Mutations in an antibody Fv modelled against glutamyl-tRNA synthetase

The target was a gammaproteobacterial glutamyl-tRNA synthetase, or possibly one domain of it. This enzyme attaches glutamate to its tRNA. The site was mostly helical, with charged side chains interspersed among small and aliphatic ones.

Target sequence: MARQPLEVVRDKLAAISDWTAENVHHAIQATADELEVGMGKVGMPLRVAVTGVGQSPALDVTVHAIGKSRSVDRINKALAFIAEREGQAS

Starting Fv: VH: EVKLLESGPGLVAPSESLSITCTISGFSVTSYRVSWIRQPPGKGLEWLGVIRYKGITLFNSLFKSRLSITRDNSKSQVFLEMDSLQTDDTAMYYCAKESGAGILDYWGQGTSVTVSS VL: EIVMTQSPKFMSTSIGDRVNITCKATQNVSSLVTWYQQKPGQSPQALIFLASKRHTGVPARFTGSGSGTDFTLTINNVKSEDLADYFCLQHYSGRMTFGSGTKLEIK

Predicted starting complex, target first:
Amino acid sequence: MARQPLEVVRDKLAAISDWTAENVHHAIQATADELEVGMGKVGMPLRVAVTGVGQSPALDVTVHAIGKSRSVDRINKALAFIAEREGQAS
Amino acid sequence: EVKLLESGPGLVAPSESLSITCTISGFSVTSYRVSWIRQPPGKGLEWLGVIRYKGITLFNSLFKSRLSITRDNSKSQVFLEMDSLQTDDTAMYYCAKESGAGILDYWGQGTSVTVSS
Amino acid sequence: EIVMTQSPKFMSTSIGDRVNITCKATQNVSSLVTWYQQKPGQSPQALIFLASKRHTGVPARFTGSGSGTDFTLTINNVKSEDLADYFCLQHYSGRMTFGSGTKLEIK
């Protein structure tokens, strides 16, 4: 389940003051570092959340092109879906 | 059943430190974020900080220099430490579990802390 | 720091009325706003998350709307059990800020 990677990367993307592909990449890497997981554990759920598919150009460039506000909104929609499923599981 | 229970000192002298324990059951403290919130008497809610999955913390910037949040995973406990208390730190202190999407969905009943000389 | 300006601070209303409570953020917080109800002597309970989605068990008369900087909680057909304090919360970037609160009284 992709909840933790999405929550952490959402927070780090939202915190970027200078929105560049390089800083997006750093936020993705910092998420993987904090969770002690590989980049793929963050990159795949993020790619699906922001593009709707599992394949795209380089993720940092893609997220940068989508823009901060829209990327955060898409991540939140994915997290809302996950939260509904977790609530139903209880 | 998810349950959080705060335990603190009740009364603290000014300039002293506060230590509150949040004892948790029904979820893993390493799988969900745990936030601390306080509420001064008759006033609103103030978010203090959060401890995340691998022990990384974020704090409200107004309190950052005075706060520490730690945990003991084996005892399922989260700890709030606050230094240099003043009378305006008098409040009800809560711990709360965050679900996905930023919902503080389970709260403890709170513990009252009074700072008085 | 993101400030949530909540209004009104106090409201006295009658059973059956419609109540609107607003929060304005000092910056775009997307849809990252949750609304809480705190009844006298109790801990807060979640009502609305992601600005507009009702939390489990919340009556349909509670609705939320807005995105970006302006958010509204609406209570339709107010009931006596709605006597409470209401708070918005933003959680953009992982740090949270509550609105100052609205005390709702029932005449």

All structures and binding effects described here were computational predictions, not measurements. Numbering is sequential along each chain; residues marked VH or VL belong to the antibody, and all others to the target. Each variant was compared with the current lead, initially the starting Fv.

VL Gly94→His was predicted to be strongly unfavorable for binding. The CDR-L3 glycine had made a backbone hydrogen bond to Asp11, and the variant could not be docked reliably. A bulky ring may not have fitted so near the target.

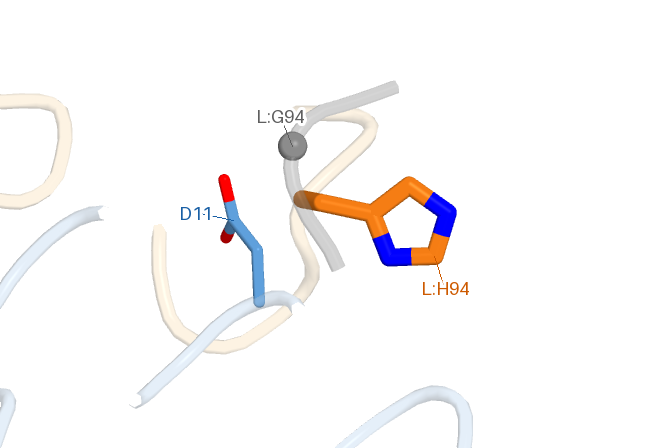
VL Gly94→His beside target Asp11, with the old side chain in gray, the new one in orange and target residues in blue. Here and below, any dashes link polar atoms that lie close in one sampled model; a bond that most other predictions lack is treated as absent in the text.

With VH Arg33→Asn, predicted binding became much worse. This CDR-H1 arginine had formed salt bridges with Glu7 and Asp11 despite the like charge of nearby Arg10. No dependable complex emerged, probably because short, neutral asparagine could not replace that charge pairing.

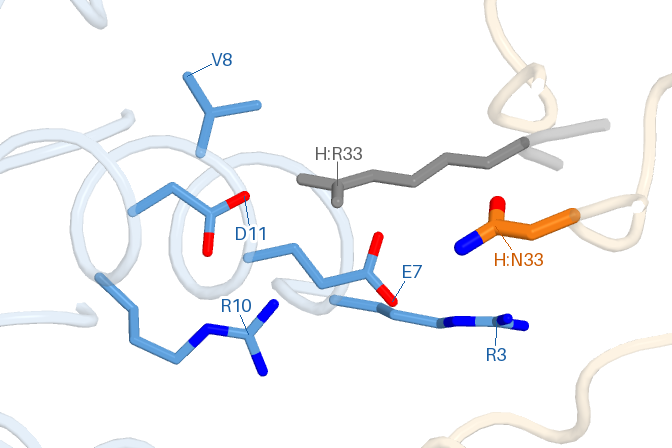
VH Arg33→Asn with target Arg3, Glu7, Val8, Arg10 and Asp11.

The mutation VL Asn28→Phe produced a steep decline in computed binding. The CDR-L1 asparagine had only grazed Ser69, yet the variant's placement was uncertain. So slight a contact did not explain the loss.

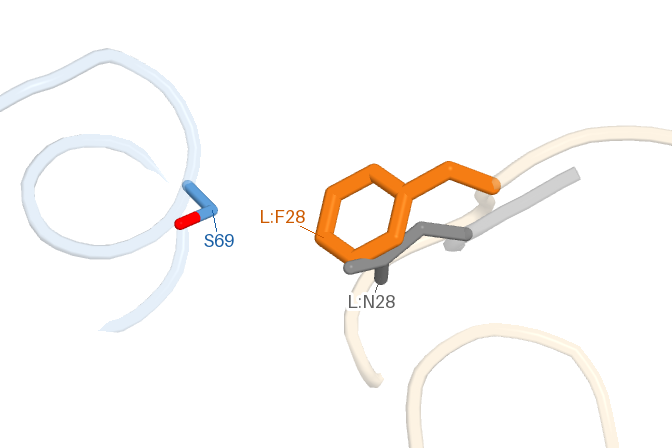
VL Asn28→Phe with target Ser69.

VH Gly100→Asp pushed predicted binding sharply downward. The CDR-H3 glycine had lightly touched Arg3, Glu7 and Ala83, and the variant had no well-defined binding mode. Aspartate may have crowded this spot or been repelled by Glu7.

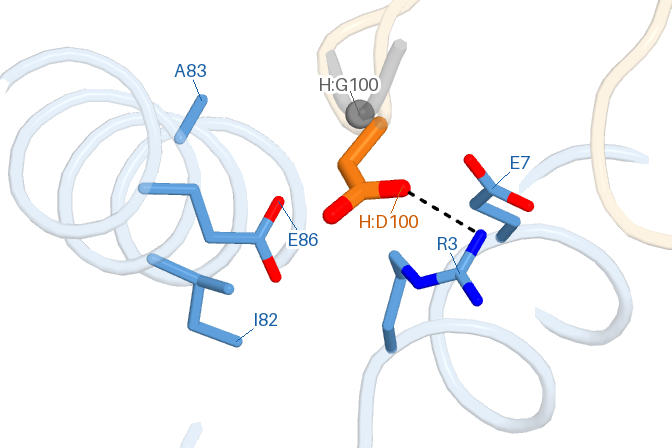
VH Gly100→Asp with target Arg3, Glu7, Ile82, Ala83 and Glu86.

VH Ile56→Thr was highly unfavorable for modelled binding. Isoleucine in CDR-H2 had packed against Glu34, which the smaller threonine scarcely reached. VH Arg52 also lost its salt bridge to Glu34, and VH Tyr53 its packing on Leu35, suggesting that the isoleucine helped seat the whole loop.

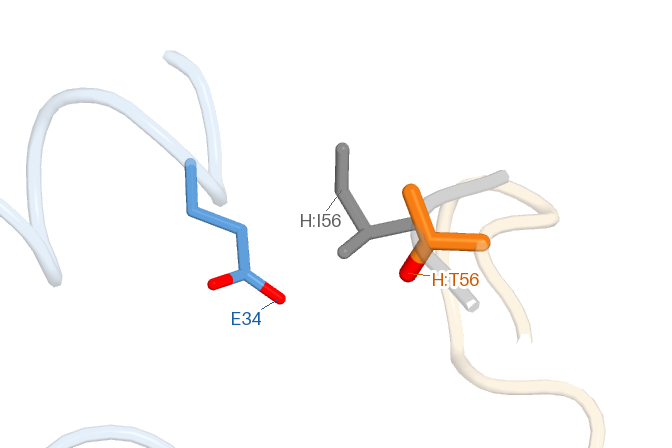
VH Ile56→Thr with target Glu34.

For VL Ser93→Phe, predicted binding worsened. Both side chains lay against Ala14 and Ala15, so the ring gained no new partner, while VL Gly94 lost its hydrogen bond to Asp11. The extra bulk may have shifted CDR-L3.

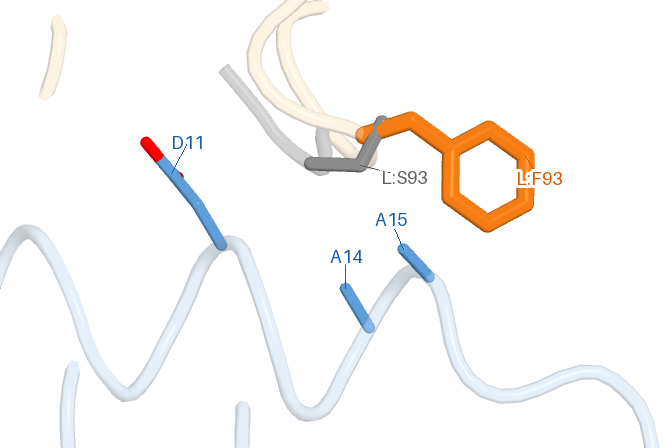
VL Ser93→Phe with target Asp11, Ala14 and Ala15.

Introducing VH Tyr32→Phe left computed binding essentially unchanged. Either ring in CDR-H1 packed against Arg3, so the hydroxyl appeared to add little in this background. The lead kept its tyrosine.

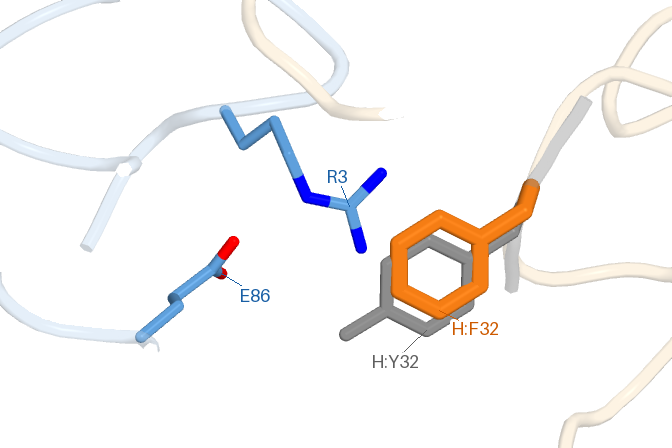
VH Tyr32→Phe with target Arg3 and Glu86.

VL Lys53→Tyr moved predicted binding downward. Neither residue at this CDR-L2 position touched the target consistently. However, VL Ser93 lost its packing on Ala15 and VL Gly94 its hydrogen bond to Asp11, pointing to an indirect effect of unclear origin.

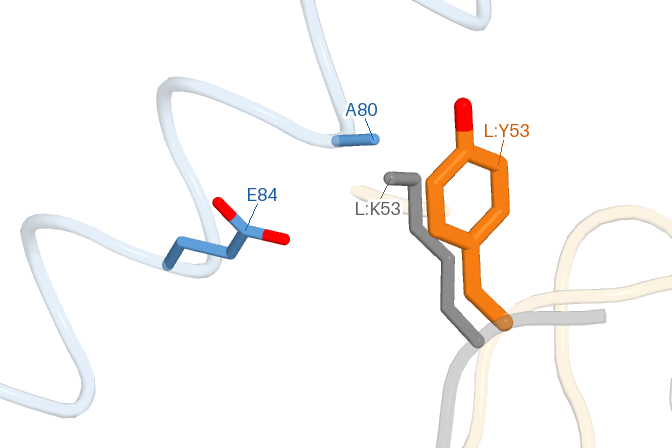
VL Lys53→Tyr with target Ala80 and Glu84.

VL Tyr92→Ala was predicted to be very unfavorable for binding. The CDR-L3 tyrosine had rested on Ala14 and Val72, which alanine only brushed, and VL Ser93 came away from Ala14 and Ala15. The ring seemed to anchor the loop on this nonpolar patch.

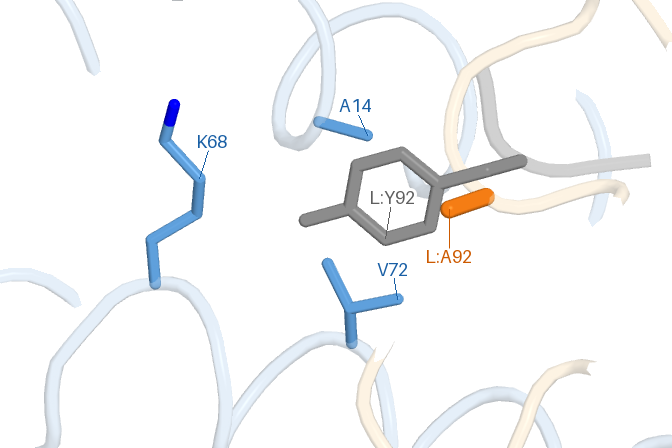
VL Tyr92→Ala with target Ala14, Lys68 and Val72.

In the case of VH Tyr53→Asn, modelled binding became far worse. The CDR-H2 tyrosine had packed against Gln4, Val8 and Leu35 and hydrogen-bonded to Glu7. The variant could not be positioned with confidence, plausibly because a small amide could not cover that largely hydrophobic surface.

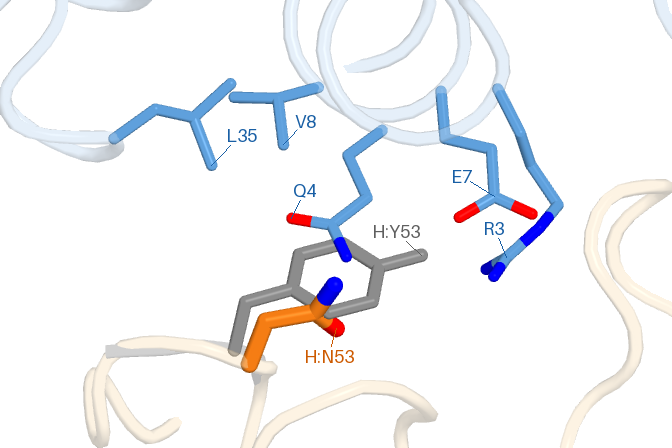
VH Tyr53→Asn, overlaid on the earlier design's pose, with target Arg3, Gln4, Glu7, Val8 and Leu35.

The mutation VL Tyr92→Ile brought a decline in predicted binding. Isoleucine made only glancing contact with Arg10, Asp11 and Ala14 and no longer reached Val72, while VL Gly94 lost its hydrogen bond to Asp11. A branched aliphatic group apparently replaced the ring only in part, though the penalty was smaller than with alanine.

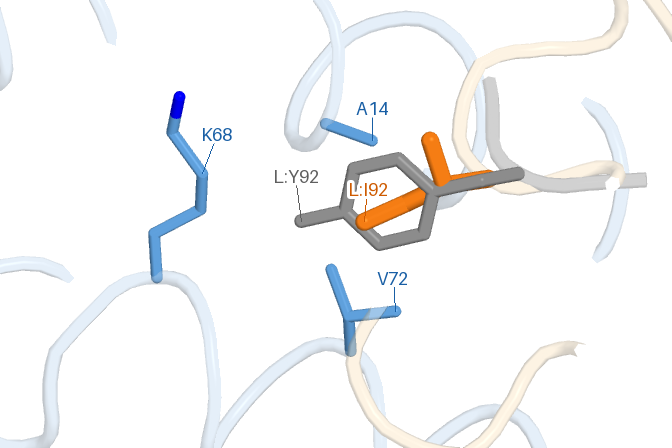
VL Tyr92→Ile with target Ala14, Lys68 and Val72.

VL His91→Gln moved computed binding in neither direction and was not adopted. The CDR-L3 histidine had skimmed Arg10, and glutamine skimmed both Arg10 and Asp11. The VH Lys54 salt bridge to Glu36 and the VL Gly94 hydrogen bond to Asp11 disappeared, suggesting that neither was essential.

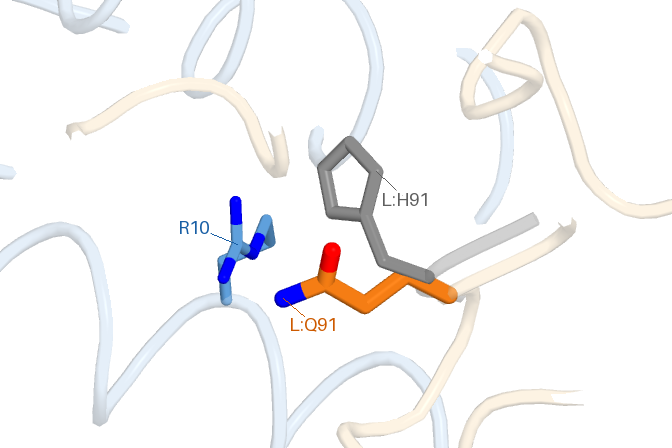
VL His91→Gln with target Arg10.

VH Tyr53→Phe was favorable for predicted binding, and this variant became the current lead. Phenylalanine kept the packing on Gln4, Val8 and Leu35, and packed against Glu7 instead of hydrogen-bonding to it. Together with the asparagine result, this implied that the ring was what mattered. The hydroxyl may not have repaid the cost of shedding its water.

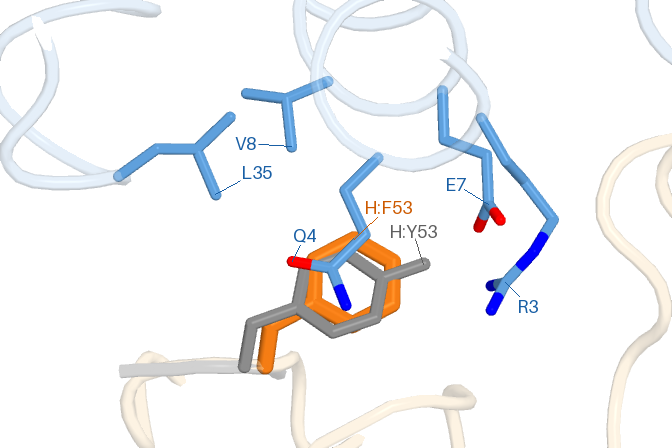
VH Tyr53→Phe with target Arg3, Gln4, Glu7, Val8 and Leu35.

With VH Arg52→Tyr, computed binding became much worse. In the current lead, this CDR-H2 arginine formed a salt bridge with Glu34 while lying near the like-charged Lys12. The variant yielded no trustworthy complex. Losing the salt bridge may have contributed in this background, but the contacts did not establish the cause.

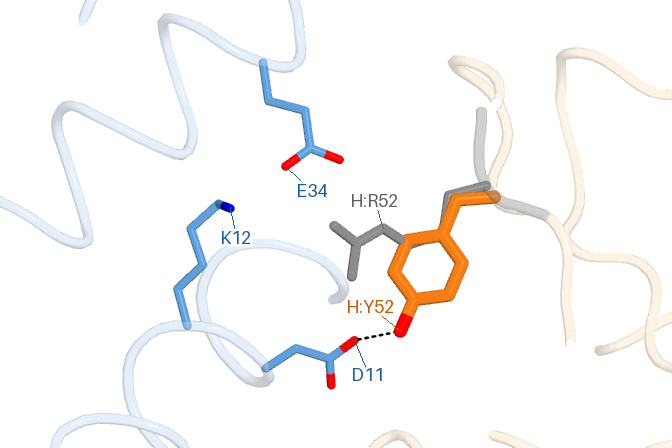
VH Arg52→Tyr with target Asp11, Lys12 and Glu34.

Introducing VL Tyr92→Arg led to a large decline in predicted binding. The tyrosine had covered Ala14 and Val72, whereas the variant's orientation on the target was unresolved. A flexible, charged side chain probably suited this nonpolar patch poorly, and like alanine and isoleucine it lacked an aromatic face.

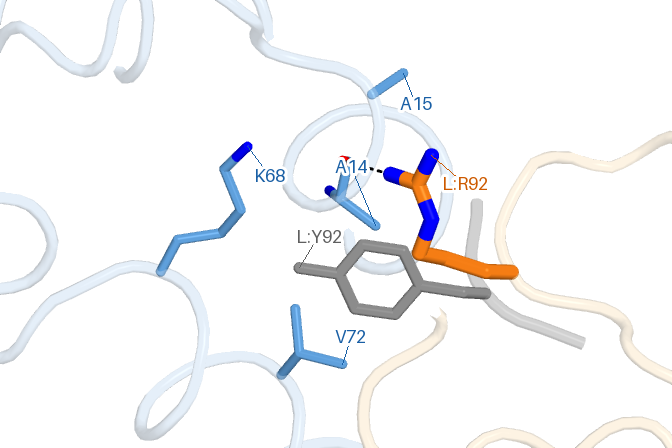
VL Tyr92→Arg with target Ala14, Ala15, Lys68 and Val72.

VH Ser99→Asn pushed modelled binding upward, and the variant became the current lead, retaining VH Phe53. The CDR-H3 serine had made no consistent contact with the target, while asparagine packed against Ala83. Its slightly greater reach likely closed a gap at the edge of the site.

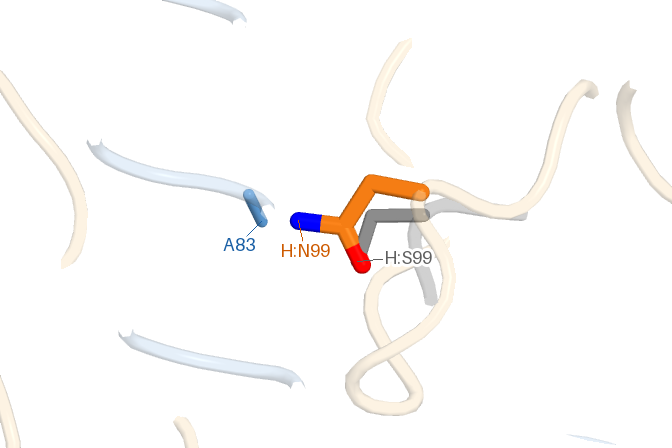
VH Ser99→Asn with target Ala83.

VL Ser30→Leu was strongly unfavorable for predicted binding. The CDR-L1 serine had hydrogen-bonded to Ser69 in the current lead, and to Asp73 in the starting Fv. No reliable arrangement was found with leucine, which lacked the hydroxyl and may have been too bulky for this polar spot.

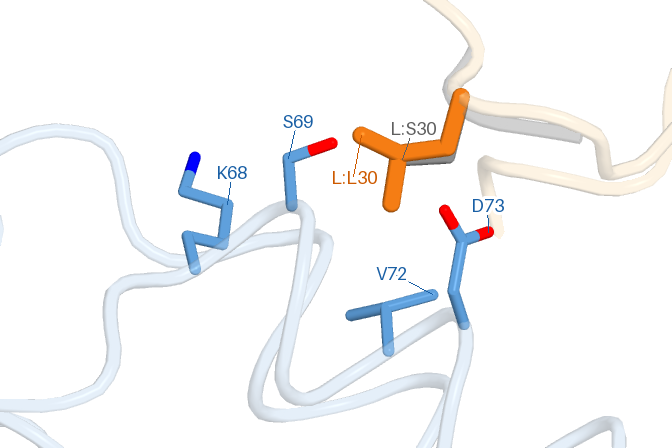
VL Ser30→Leu, overlaid on the earlier design's pose, with target Lys68, Ser69, Val72 and Asp73.

When VH Arg52→Tyr was tested on the lead carrying VH Asn99, predicted binding stayed about where it was, and the arginine was kept. Tyrosine gave up the Glu34 salt bridge but avoided the charge conflict with Lys12, packed against Val8 and hydrogen-bonded to Asp11. VH Arg33 lost its hydrogen bond to the Glu7 backbone. These gains and losses apparently balanced. The contrast with the earlier test may have reflected firmer anchoring by VH Asn99, or simply uncertainty in the predictions.

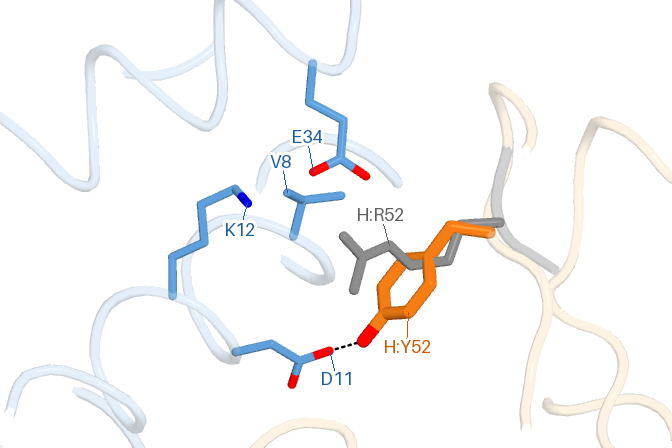
VH Arg52→Tyr with target Val8, Asp11, Lys12 and Glu34.

The best design overall carried VH Tyr53→Phe and VH Ser99→Asn. It was predicted to bind far better than the starting Fv, and its interface was modelled with confidence.

Final Fv: VH: EVKLLESGPGLVAPSESLSITCTISGFSVTSYRVSWIRQPPGKGLEWLGVIRFKGITLFNSLFKSRLSITRDNSKSQVFLEMDSLQTDDTAMYYCAKENGAGILDYWGQGTSVTVSS VL: EIVMTQSPKFMSTSIGDRVNITCKATQNVSSLVTWYQQKPGQSPQALIFLASKRHTGVPARFTGSGSGTDFTLTINNVKSEDLADYFCLQHYSGRMTFGSGTKLEIK

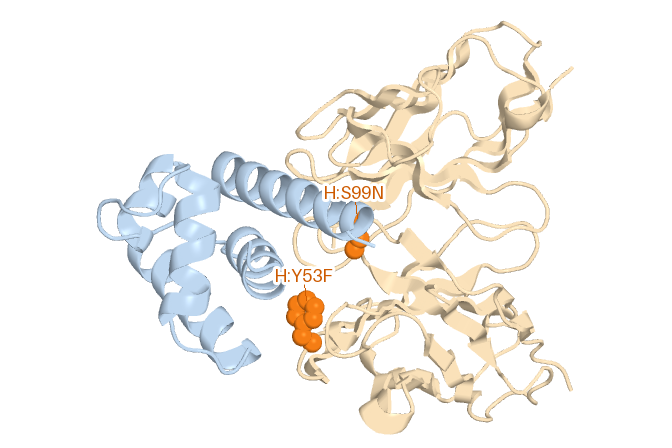
The whole final complex, with the target in pale blue, the Fv in pale orange and the side chains that differ from the start as orange spheres.

The predictions favored an interface built on charge pairing and aromatic packing. Arginine at VH 33 paired with Glu7 and Asp11. Phenylalanine at VH 53 covered Val8 and Leu35, with isoleucine at VH 56 lying against Glu34, and tyrosine at VL 92 rested on Ala14. Asparagine at VH 99 extended the contact to Ala83. Small residues were preferred close to the target: glycine at VH 100 and VL 94, and serine at VL 30 and VL 93.

There was some latitude for phenylalanine at VH 32 and glutamine at VL 91, while tyrosine could replace VH Arg52 in only one of the backgrounds tested. The predictions argued against removing the charge at VH 33, giving up the rings at VH 53 or VL 92, shrinking VH Ile56, or adding bulk or charge at the small positions. Aromatic substitutions at the peripheral VL 28 and VL 53 were also disfavored.